Biochemist: The target is Immunity protein 8 from Paenibacillaceae, with this sequence: MLVIKALTKIFEDWGDDIDDFYITYHVDISPKEINGASDLFSFELISPRRLERMVGQGDIIIGRGHIITGDFNEKKLEETLRHIINKCSDGDINKANHNLSKYFRWEMDE

The starting nanobody, numbered sequentially along its chain, is: QVQLQESGGGLVQAGGSLRLSCAASGNTLSNFVVGWYRQAPGKEREFVAGIGGGITNYADSVKGRFTISRDNAKNTVYLQMNSLKPEDTAVYYCAATDPLRSGFYWGQGTQVTVSS

A model of the two together, with the target as the first chain:
């Protein structure tokens, strides 16, 4: 069973309103029974208002690694992450990490 | 493509200071989110500090002692480490992500050893 070992905001940019945000997270994921070793993934949490402004300025965003939500709610984010991670679980950690990389940017994706 | 190279690690006595550098080549870091992580033997990797668009974030264990900064002209991110403690001993890694174009890049790491 895959679990979150750490969830870290490495960058957060807030506008004047609570519905204007762009946050980069790193998430450490490993099997529950494994300690001291994990795989690191990156994703963004972005509000629709911020997304609209960025694409309206001419940016093209490749959507992988972005979670879009109308309000900042860390409990709801964690619940969503657990759901994704559970769906990506596999007895083979390499397959599990491959599944996770469809949603998040995996540190080994060079 | 981005290549990251850390430097500035070394041996220092407790209470001392070091400045780590993360120099980038192949692309500018100005639009990237850049962070420092550290890992000591037998411990989990730990976030230290991050910078994006001039906004900074710190782990509680280093807040007030460490300062992250960026020099866009030199394409380099710095970690100023003051009031160093033996528990700061670790390999320090810089990581950069491009949230617009889906990149994730690591440096090779630099050793920091703080003696009592």
């Amino acid at each position: 069973m895959l679990v979150i070992k750490a969830l870290t905001k490495i960058f957060e940019d807030w506008g004047d309103d609570i519905d204007d945000f762009y946050i980069t997270y790193h998430v450490d994921i490993s099997p529950k029974e494994i300690n001291g070793a994990s795989d690191l993934f990156s994703f963004e949490l972005i509000s629709p208002r911020r997304l609209e402004r960025m694409v309206g300025q001419g940016d093209i965003i490749i959507g992988r690694g972005h979670i879009i939500t109308g309000d900042f709610n860390e409990k709801k984010l964690e619940e969503t992450l657990r759901h994704i991670i559970n769906k990506c679980s596999d007895g083979d950690i390499n397959k599990a990490n491959h599944n996770l990389s469809k949603y998040f940017r995996w540190e080994m994706d060079e | 493509q981005v290549q990251l190279q850390e430097s500035g690690g070394g041996l220092v006595q407790a209470g001392g200071s070091l400045r780590l550098s993360c120099a980038a080549s192949g692309n500018t870091l100005s639009n990237f989110v850049v962070g420092w992580y550290r890992q000591a033997p037998g411990k989990e990797r730990e976030f230290v500090a991050g910078i994006g668009g001039g906004i900074t974030n710190y782990a509680d264990s280093v807040k007030g002692r460490f300062t992250i900064s960026r020099d866009n002209a030199k394409n380099t991110v710095y970690l100023q480490m003051n009031s160093l403690k033996p528990e700061d001993t670790a390999v320090y890694y810089c990581a950069a992500t491009d949230p617009l174009r889906s990149g994730f890049y690591w440096g090779q790491g630099t050793q920091v050893t703080v003696s009592s």

Structural biologist: Every structure and binding outcome here is a computed prediction, not an experimental measurement.

Biochemist: What does G52D do in the nanobody's CDR2?

Structural biologist: It gives a predicted loss. G52 only grazes the target's F11, and with aspartate there the complex cannot be modelled reliably. A charged side chain may fit poorly beside that aromatic ring, or the loop may need glycine's flexibility. The starting design remains the parent.

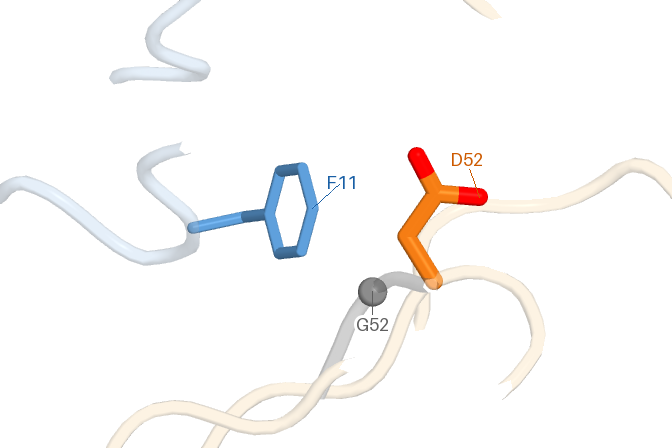
G52D is shown beside the target's F11, with the old side chain gray, the new one orange and target residues blue. The close-ups each come from a single predicted structure, whose polar contacts are dashed; the text goes by what most predictions agree on, which may be fewer bonds.

Biochemist: And F104L, in CDR3?

Structural biologist: This mutant is a predicted loss. In the parent, F104 lies against the target's L40, F41, S42, R105, W106 and E107. The mutant has no dependable binding geometry, but I infer that leucine, although hydrophobic, cannot cover that patch as a broad, flat ring does.

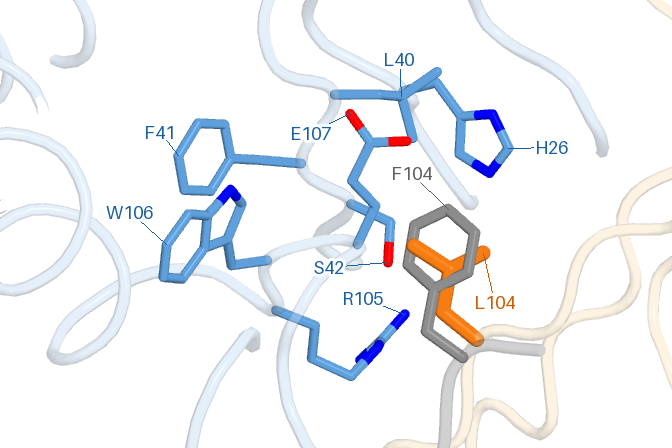
F104L is shown with target residues including L40, F41, S42, R105, W106 and E107.

Biochemist: What about G52V, which adds no charge?

Structural biologist: The prediction is a loss, again with the nanobody's placement uncertain. Since valine and aspartate both fare worse than glycine near the target's F11, charge alone is an unlikely explanation. Limited room, or a backbone shape that suits glycine, would account for both.

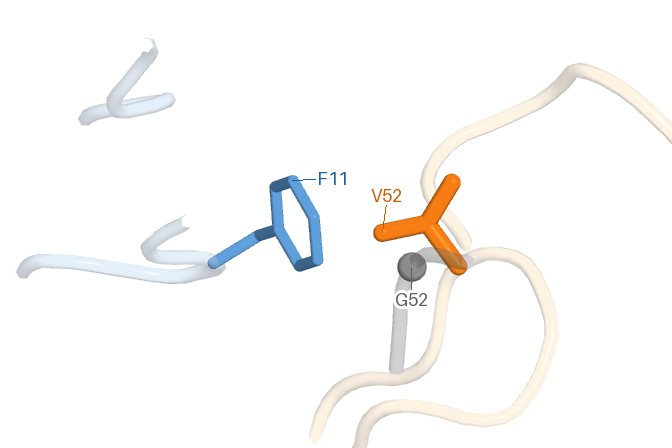
G52V is shown next to the target's F11.

Biochemist: How does S102L fare in CDR3?

Structural biologist: Predicted binding is about unchanged, so the parent stays. S102 hydrogen-bonds to the target's R64, which a leucine side chain cannot do. However, the mutant's modelled structure is too uncertain to show whether anything compensates.

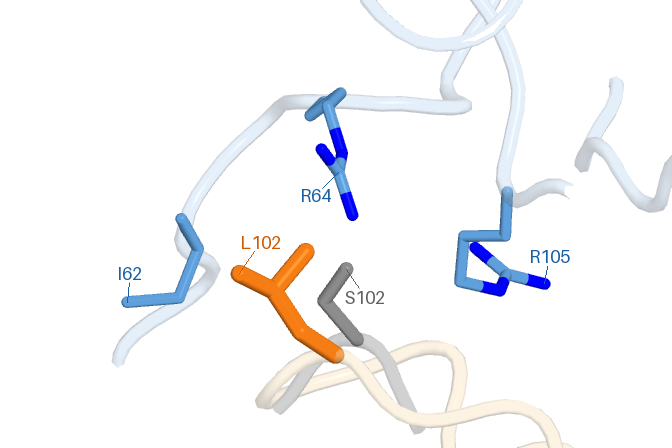
S102L is shown with the target's I62, R64 and R105.

Biochemist: And S102H at the same position?

Structural biologist: It brings no clear predicted gain or loss. Histidine can form hydrogen bonds, but this structure is also unreliable, so I cannot say whether it reaches the target's R64. Neither replacement offers a reason to give up serine.

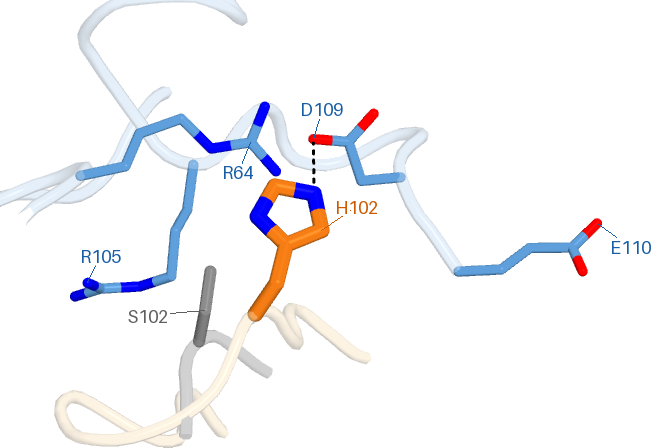
S102H is shown with the target's R64, R105, D109 and E110.

Biochemist: What happens with V33Y in CDR1?

Structural biologist: A loss is predicted. V33 nestles against the target's I10, F11 and T24, a largely nonpolar strand surface that suits a compact hydrophobic residue. Tyrosine may be too bulky, though the mutant yields no trustworthy complex in which to check.

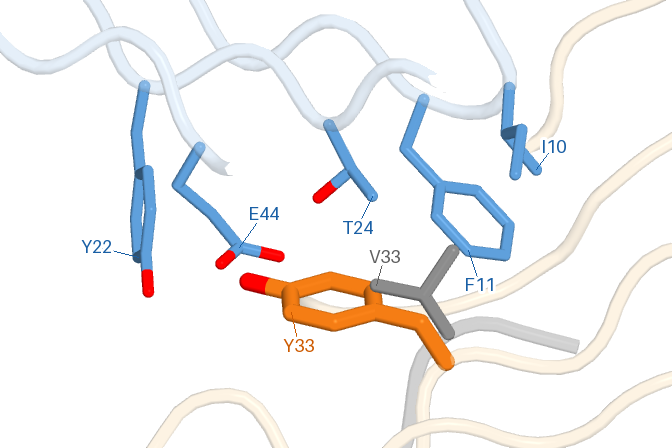
V33Y is shown with target residues including I10, F11 and T24.

Biochemist: What does T97D do in CDR3?

Structural biologist: It produces a predicted gain and becomes the parent. Threonine only brushes the target's T24, H26, S42 and R105. Aspartate hydrogen-bonds to H26 and S42 and forms a salt bridge with R105, so its carboxylate finds both donors and a positive charge. That apparently outweighs the nearby negative charge of the target's E44, and the nanobody's F104 losing contact with the target's F41.

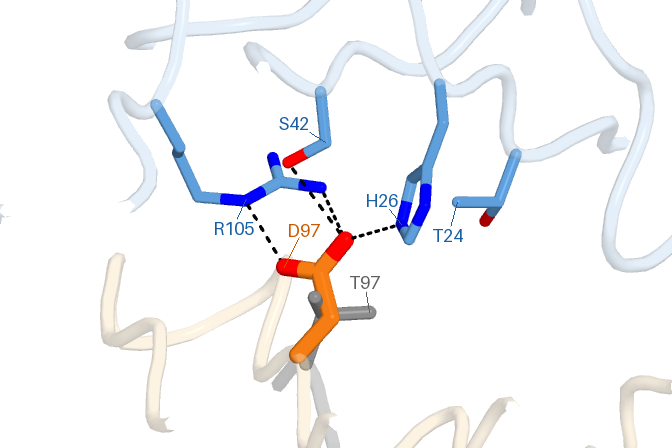
T97D is shown with the target's T24, H26, S42 and R105.

Biochemist: How about L100V, further along that loop?

Structural biologist: The prediction is essentially level, and leucine stays. L100 lightly touches the target's Y22, M54, I60, I61 and I62, while the shorter valine reaches only those isoleucines. Contacts this glancing probably contribute little.

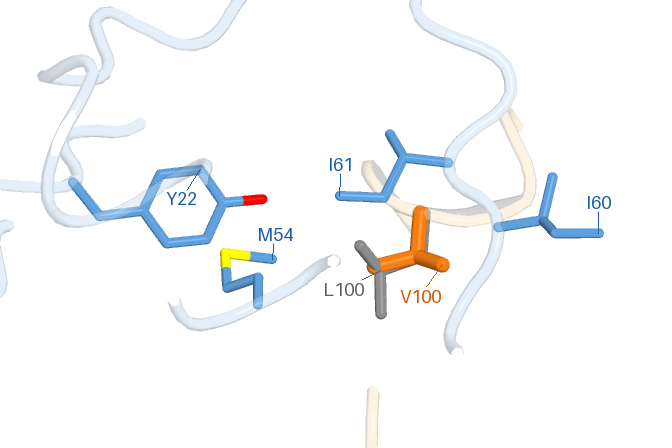
L100V is shown with the target's Y22, M54, I60 and I61.

Biochemist: What comes of G53I in CDR2?

Structural biologist: A predicted loss comes of it. Isoleucine only skims the target's F11, just as glycine does, so the contacts do not explain the result. A branched side chain might restrict the loop without adding useful packing.

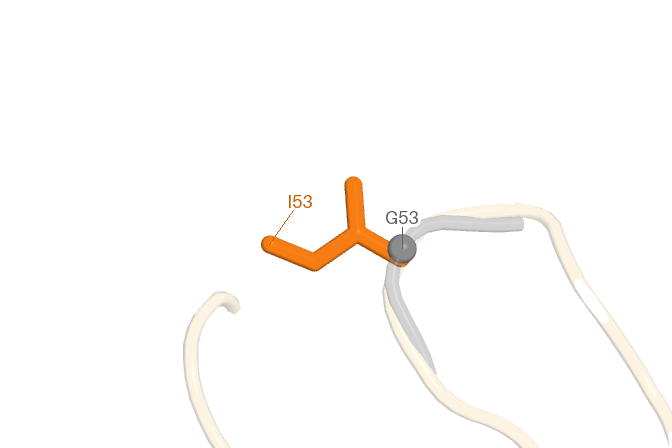
G53I is shown with no target residue close enough to be drawn.

Biochemist: And its neighbour, G54D?

Structural biologist: This one is a predicted gain, and it joins T97D in the parent. Neither glycine nor aspartate makes a persistent target contact here. The difference appears in CDR3, where L100 gains a backbone-to-backbone hydrogen bond with the target's I62. The benefit may be indirect, but the contacts do not reveal how it arises.

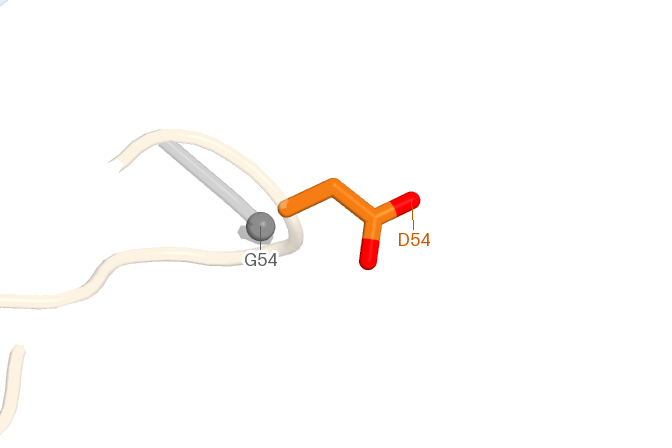
G54D is shown with no target residue near enough to appear.

Biochemist: What does an aromatic ring at position 52 do, in G52F?

Structural biologist: It leads to a predicted loss. Phenylalanine packs against the target's F11, which glycine hardly reaches, but the nanobody's V33 loses its own contact with F11. V33 gains packing on the target's T24, and framework Q39 gains a hydrogen bond to the target's G36 backbone. With aspartate, valine and phenylalanine all unfavorable, I infer that this position tolerates side chains poorly.

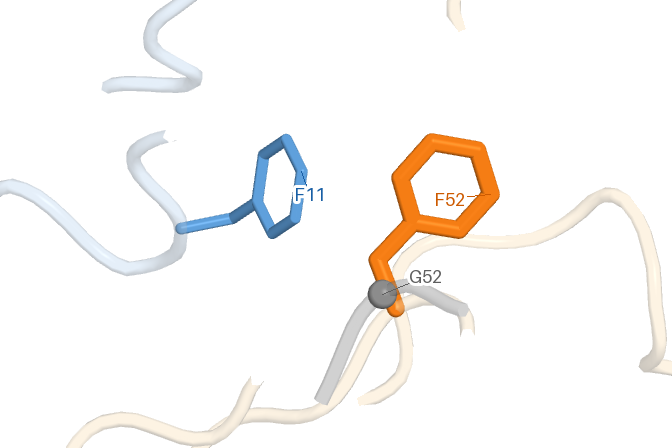
G52F is shown alongside the target's F11.

Biochemist: What about I55F, also in CDR2?

Structural biologist: Predicted binding hardly moves, so isoleucine is kept. I55 rests on the target's F11 and D13, whereas phenylalanine rests on I10, F11 and E12. In the framework, Q39 hydrogen-bonds to the target's G36 backbone, and the nanobody's E44 gains a salt bridge with the target's K5 and packing on its N35. These extra contacts bring no net benefit.

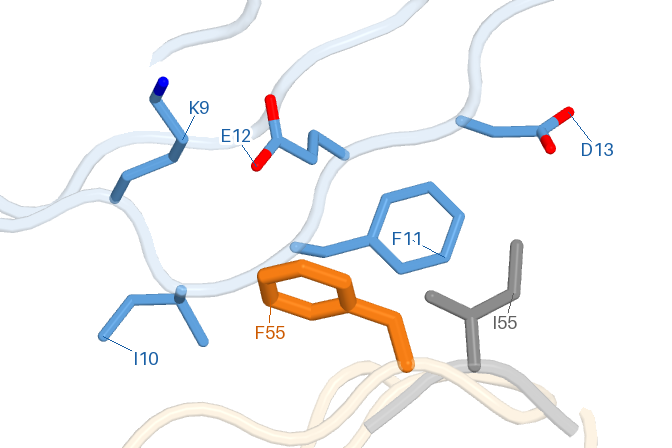
I55F is shown with the target's stretch from K9 to D13.

Biochemist: And I55H?

Structural biologist: That mutation is a predicted loss. Histidine keeps the packing on the target's F11 and D13 and adds a hydrogen bond to its E12 backbone, but the backbone bond between the nanobody's L100 and the target's I62 disappears. Since isoleucine and phenylalanine fare alike, hydrophobic character may matter more here than exact shape.

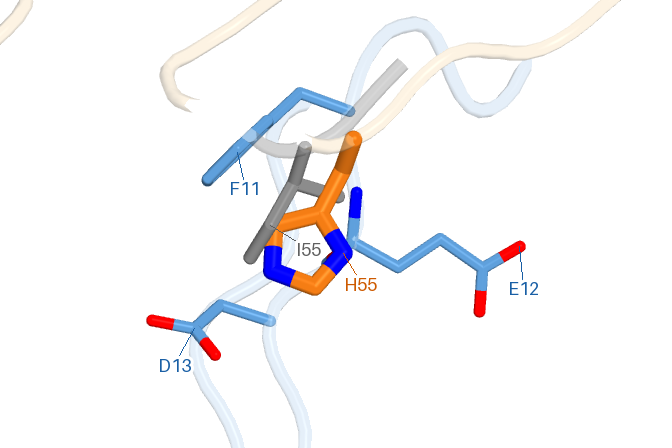
I55H is shown with the target's F11, E12 and D13.

Biochemist: How does R101K turn out in CDR3?

Structural biologist: The prediction shows no real change, and arginine stays. Both residues are long and positively charged, and both make only a faint contact with the target's I62. Nothing here appears to depend on arginine's guanidinium group.

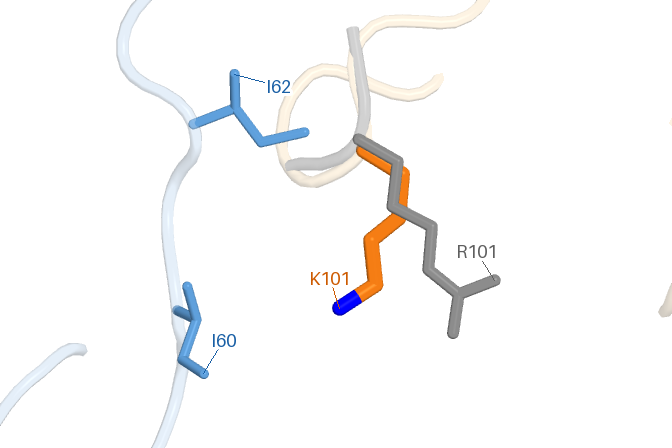
R101K is shown with the target's I60 and I62.

Biochemist: What is the effect of P99V in the same loop?

Structural biologist: The effect is a predicted loss. Valine packs on the target's E44 as proline does, but the loop's other contacts shift. L100 loses its packing on the target's I61 and its backbone bond to I62, and F104 leaves the target's S42. New contacts, from Q39 to the target's G36 backbone and from S102 to its R105, do not compensate. Proline's rigid ring probably holds CDR3 in a useful shape.

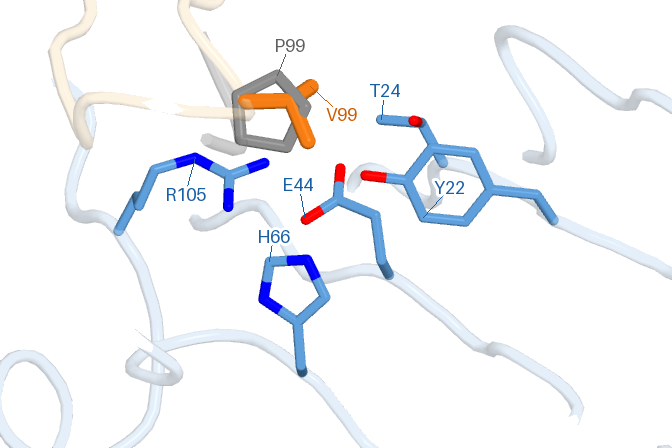
P99V is shown with target residues including Y22, T24, E44 and R105.

Biochemist: What if D97T restores the original threonine?

Structural biologist: The predicted loss is large. Threonine hydrogen-bonds to the target's H26, but lacks aspartate's bond to S42 and its salt bridge with R105. The nanobody's W106 also loses its hydrogen bond to the target's E107. Escaping the repulsion from the target's E44 seems a poor trade for that network.

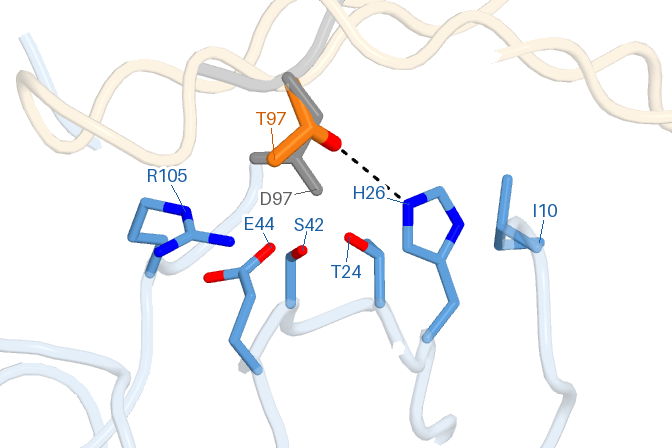
D97T is shown with target residues including H26, S42, E44 and R105.

Biochemist: And D97P?

Structural biologist: It too gives a large predicted loss, with no reliable model of the complex. Proline's side chain can neither hydrogen-bond to the target's H26 and S42 nor pair with R105, and it may distort the loop. Both replacements point to the value of the carboxylate, so D97 stays.

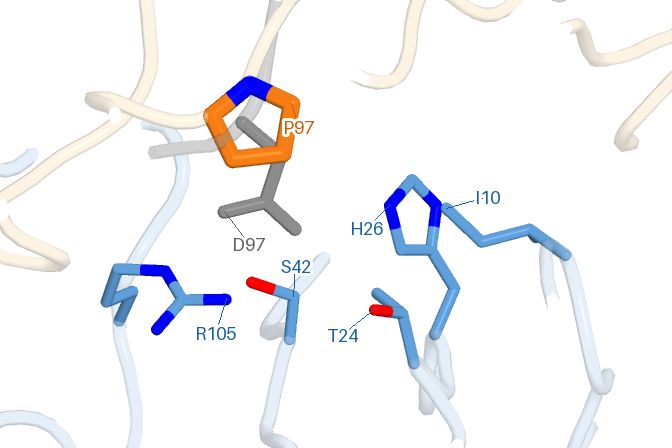
D97P is shown with target residues including H26, S42 and R105.

Biochemist: What does G35S do in CDR1?

Structural biologist: It brings a large predicted gain and is carried into the parent. Glycine has no lasting target contact, while serine lightly touches the target's I10 and H26. In CDR3, S102 gains a hydrogen bond to the backbone of the target's R64. Serine may fill a small gap or steady the neighbouring loop, though such modest changes do not fully explain the size of the effect.

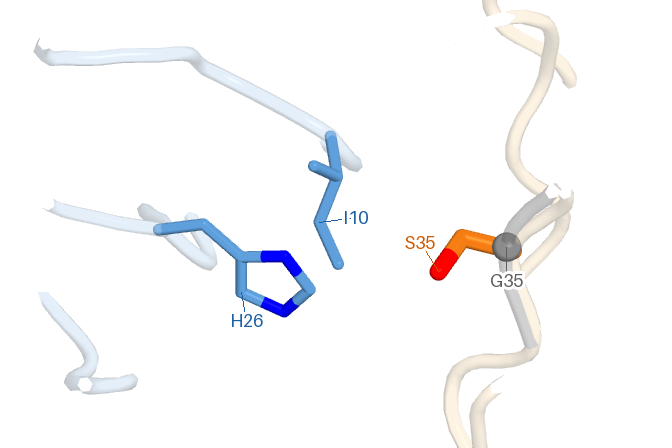
G35S is shown with the target's I10 and H26.

Biochemist: How does F104N fare?

Structural biologist: It comes out as a predicted loss. In this parent, F104 covers the target's H26, L40, S42 and E107, whereas asparagine packs only on R105. The nanobody's S35 gains packing on the target's I10, but its R45 loses a salt bridge with the target's D28, and its W106 loses the hydrogen bond to E107. Together with the leucine mutant, this suggests that the large ring matters and may support nearby framework contacts.

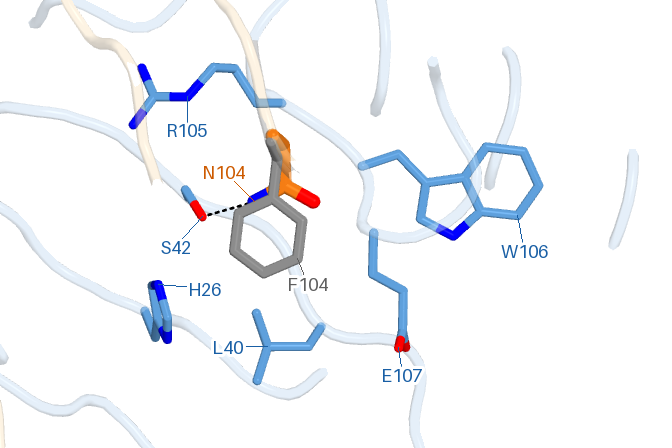
F104N is shown with target residues including H26, L40, S42, R105 and E107.

Biochemist: Which design is best overall?

Structural biologist: The one carrying G35S, G54D and T97D. It shows a large predicted gain over the start, and its interface is modelled with confidence. Its sequence is: QVQLQESGGGLVQAGGSLRLSCAASGNTLSNFVVSWYRQAPGKEREFVAGIGGDITNYADSVKGRFTISRDNAKNTVYLQMNSLKPEDTAVYYCAADDPLRSGFYWGQGTQVTVSS

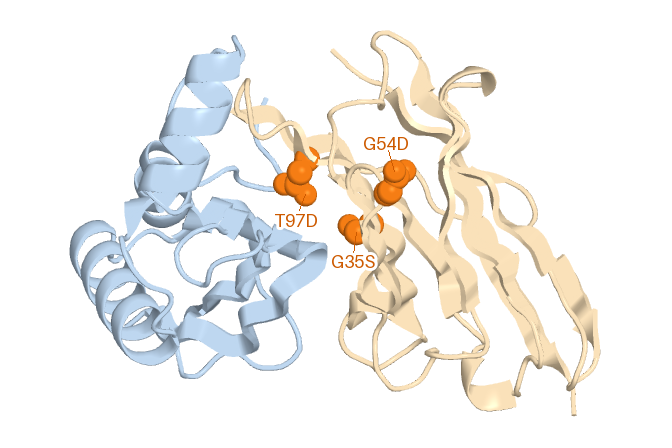
The whole final complex is shown with the target pale blue, the binder pale orange and the side chains that differ from the start as orange spheres.

Biochemist: So what does this target want from a binder?

Structural biologist: The predictions favor a carboxylate at binder position 97, meeting the target's H26, S42 and R105, and a broad aromatic ring at 104, lying across its H26, L40, S42 and E107. Proline at 99 appears to shape CDR3, which lets L100 bond to the target's I62 backbone and S102 to its R64. The side chains at 100, 101 and 102 seem more forgiving, although the evidence at 102 is uncertain.

Around the target's I10 and F11, the predictions favor a compact hydrophobic residue at binder position 33, a small serine at 35 and a hydrophobic residue at 55. Aspartate at 54 is favored without a direct contact.

The framework also carries the modelled interface, though these positions are not varied. Y37 hydrogen-bonds to the target's H26, R45 pairs with its D28 and E107, and F47 packs on its T8 and I10. The nanobody's W106 rests on the target's L40 and bonds to E107.

The predictions argue against replacing the glycines at 52 and 53, putting tyrosine at 33 or histidine at 55, and giving up the charge at 97, the proline at 99 or the ring at 104. They also caution against judging a mutation by its new contacts alone, since those can come at the expense of others.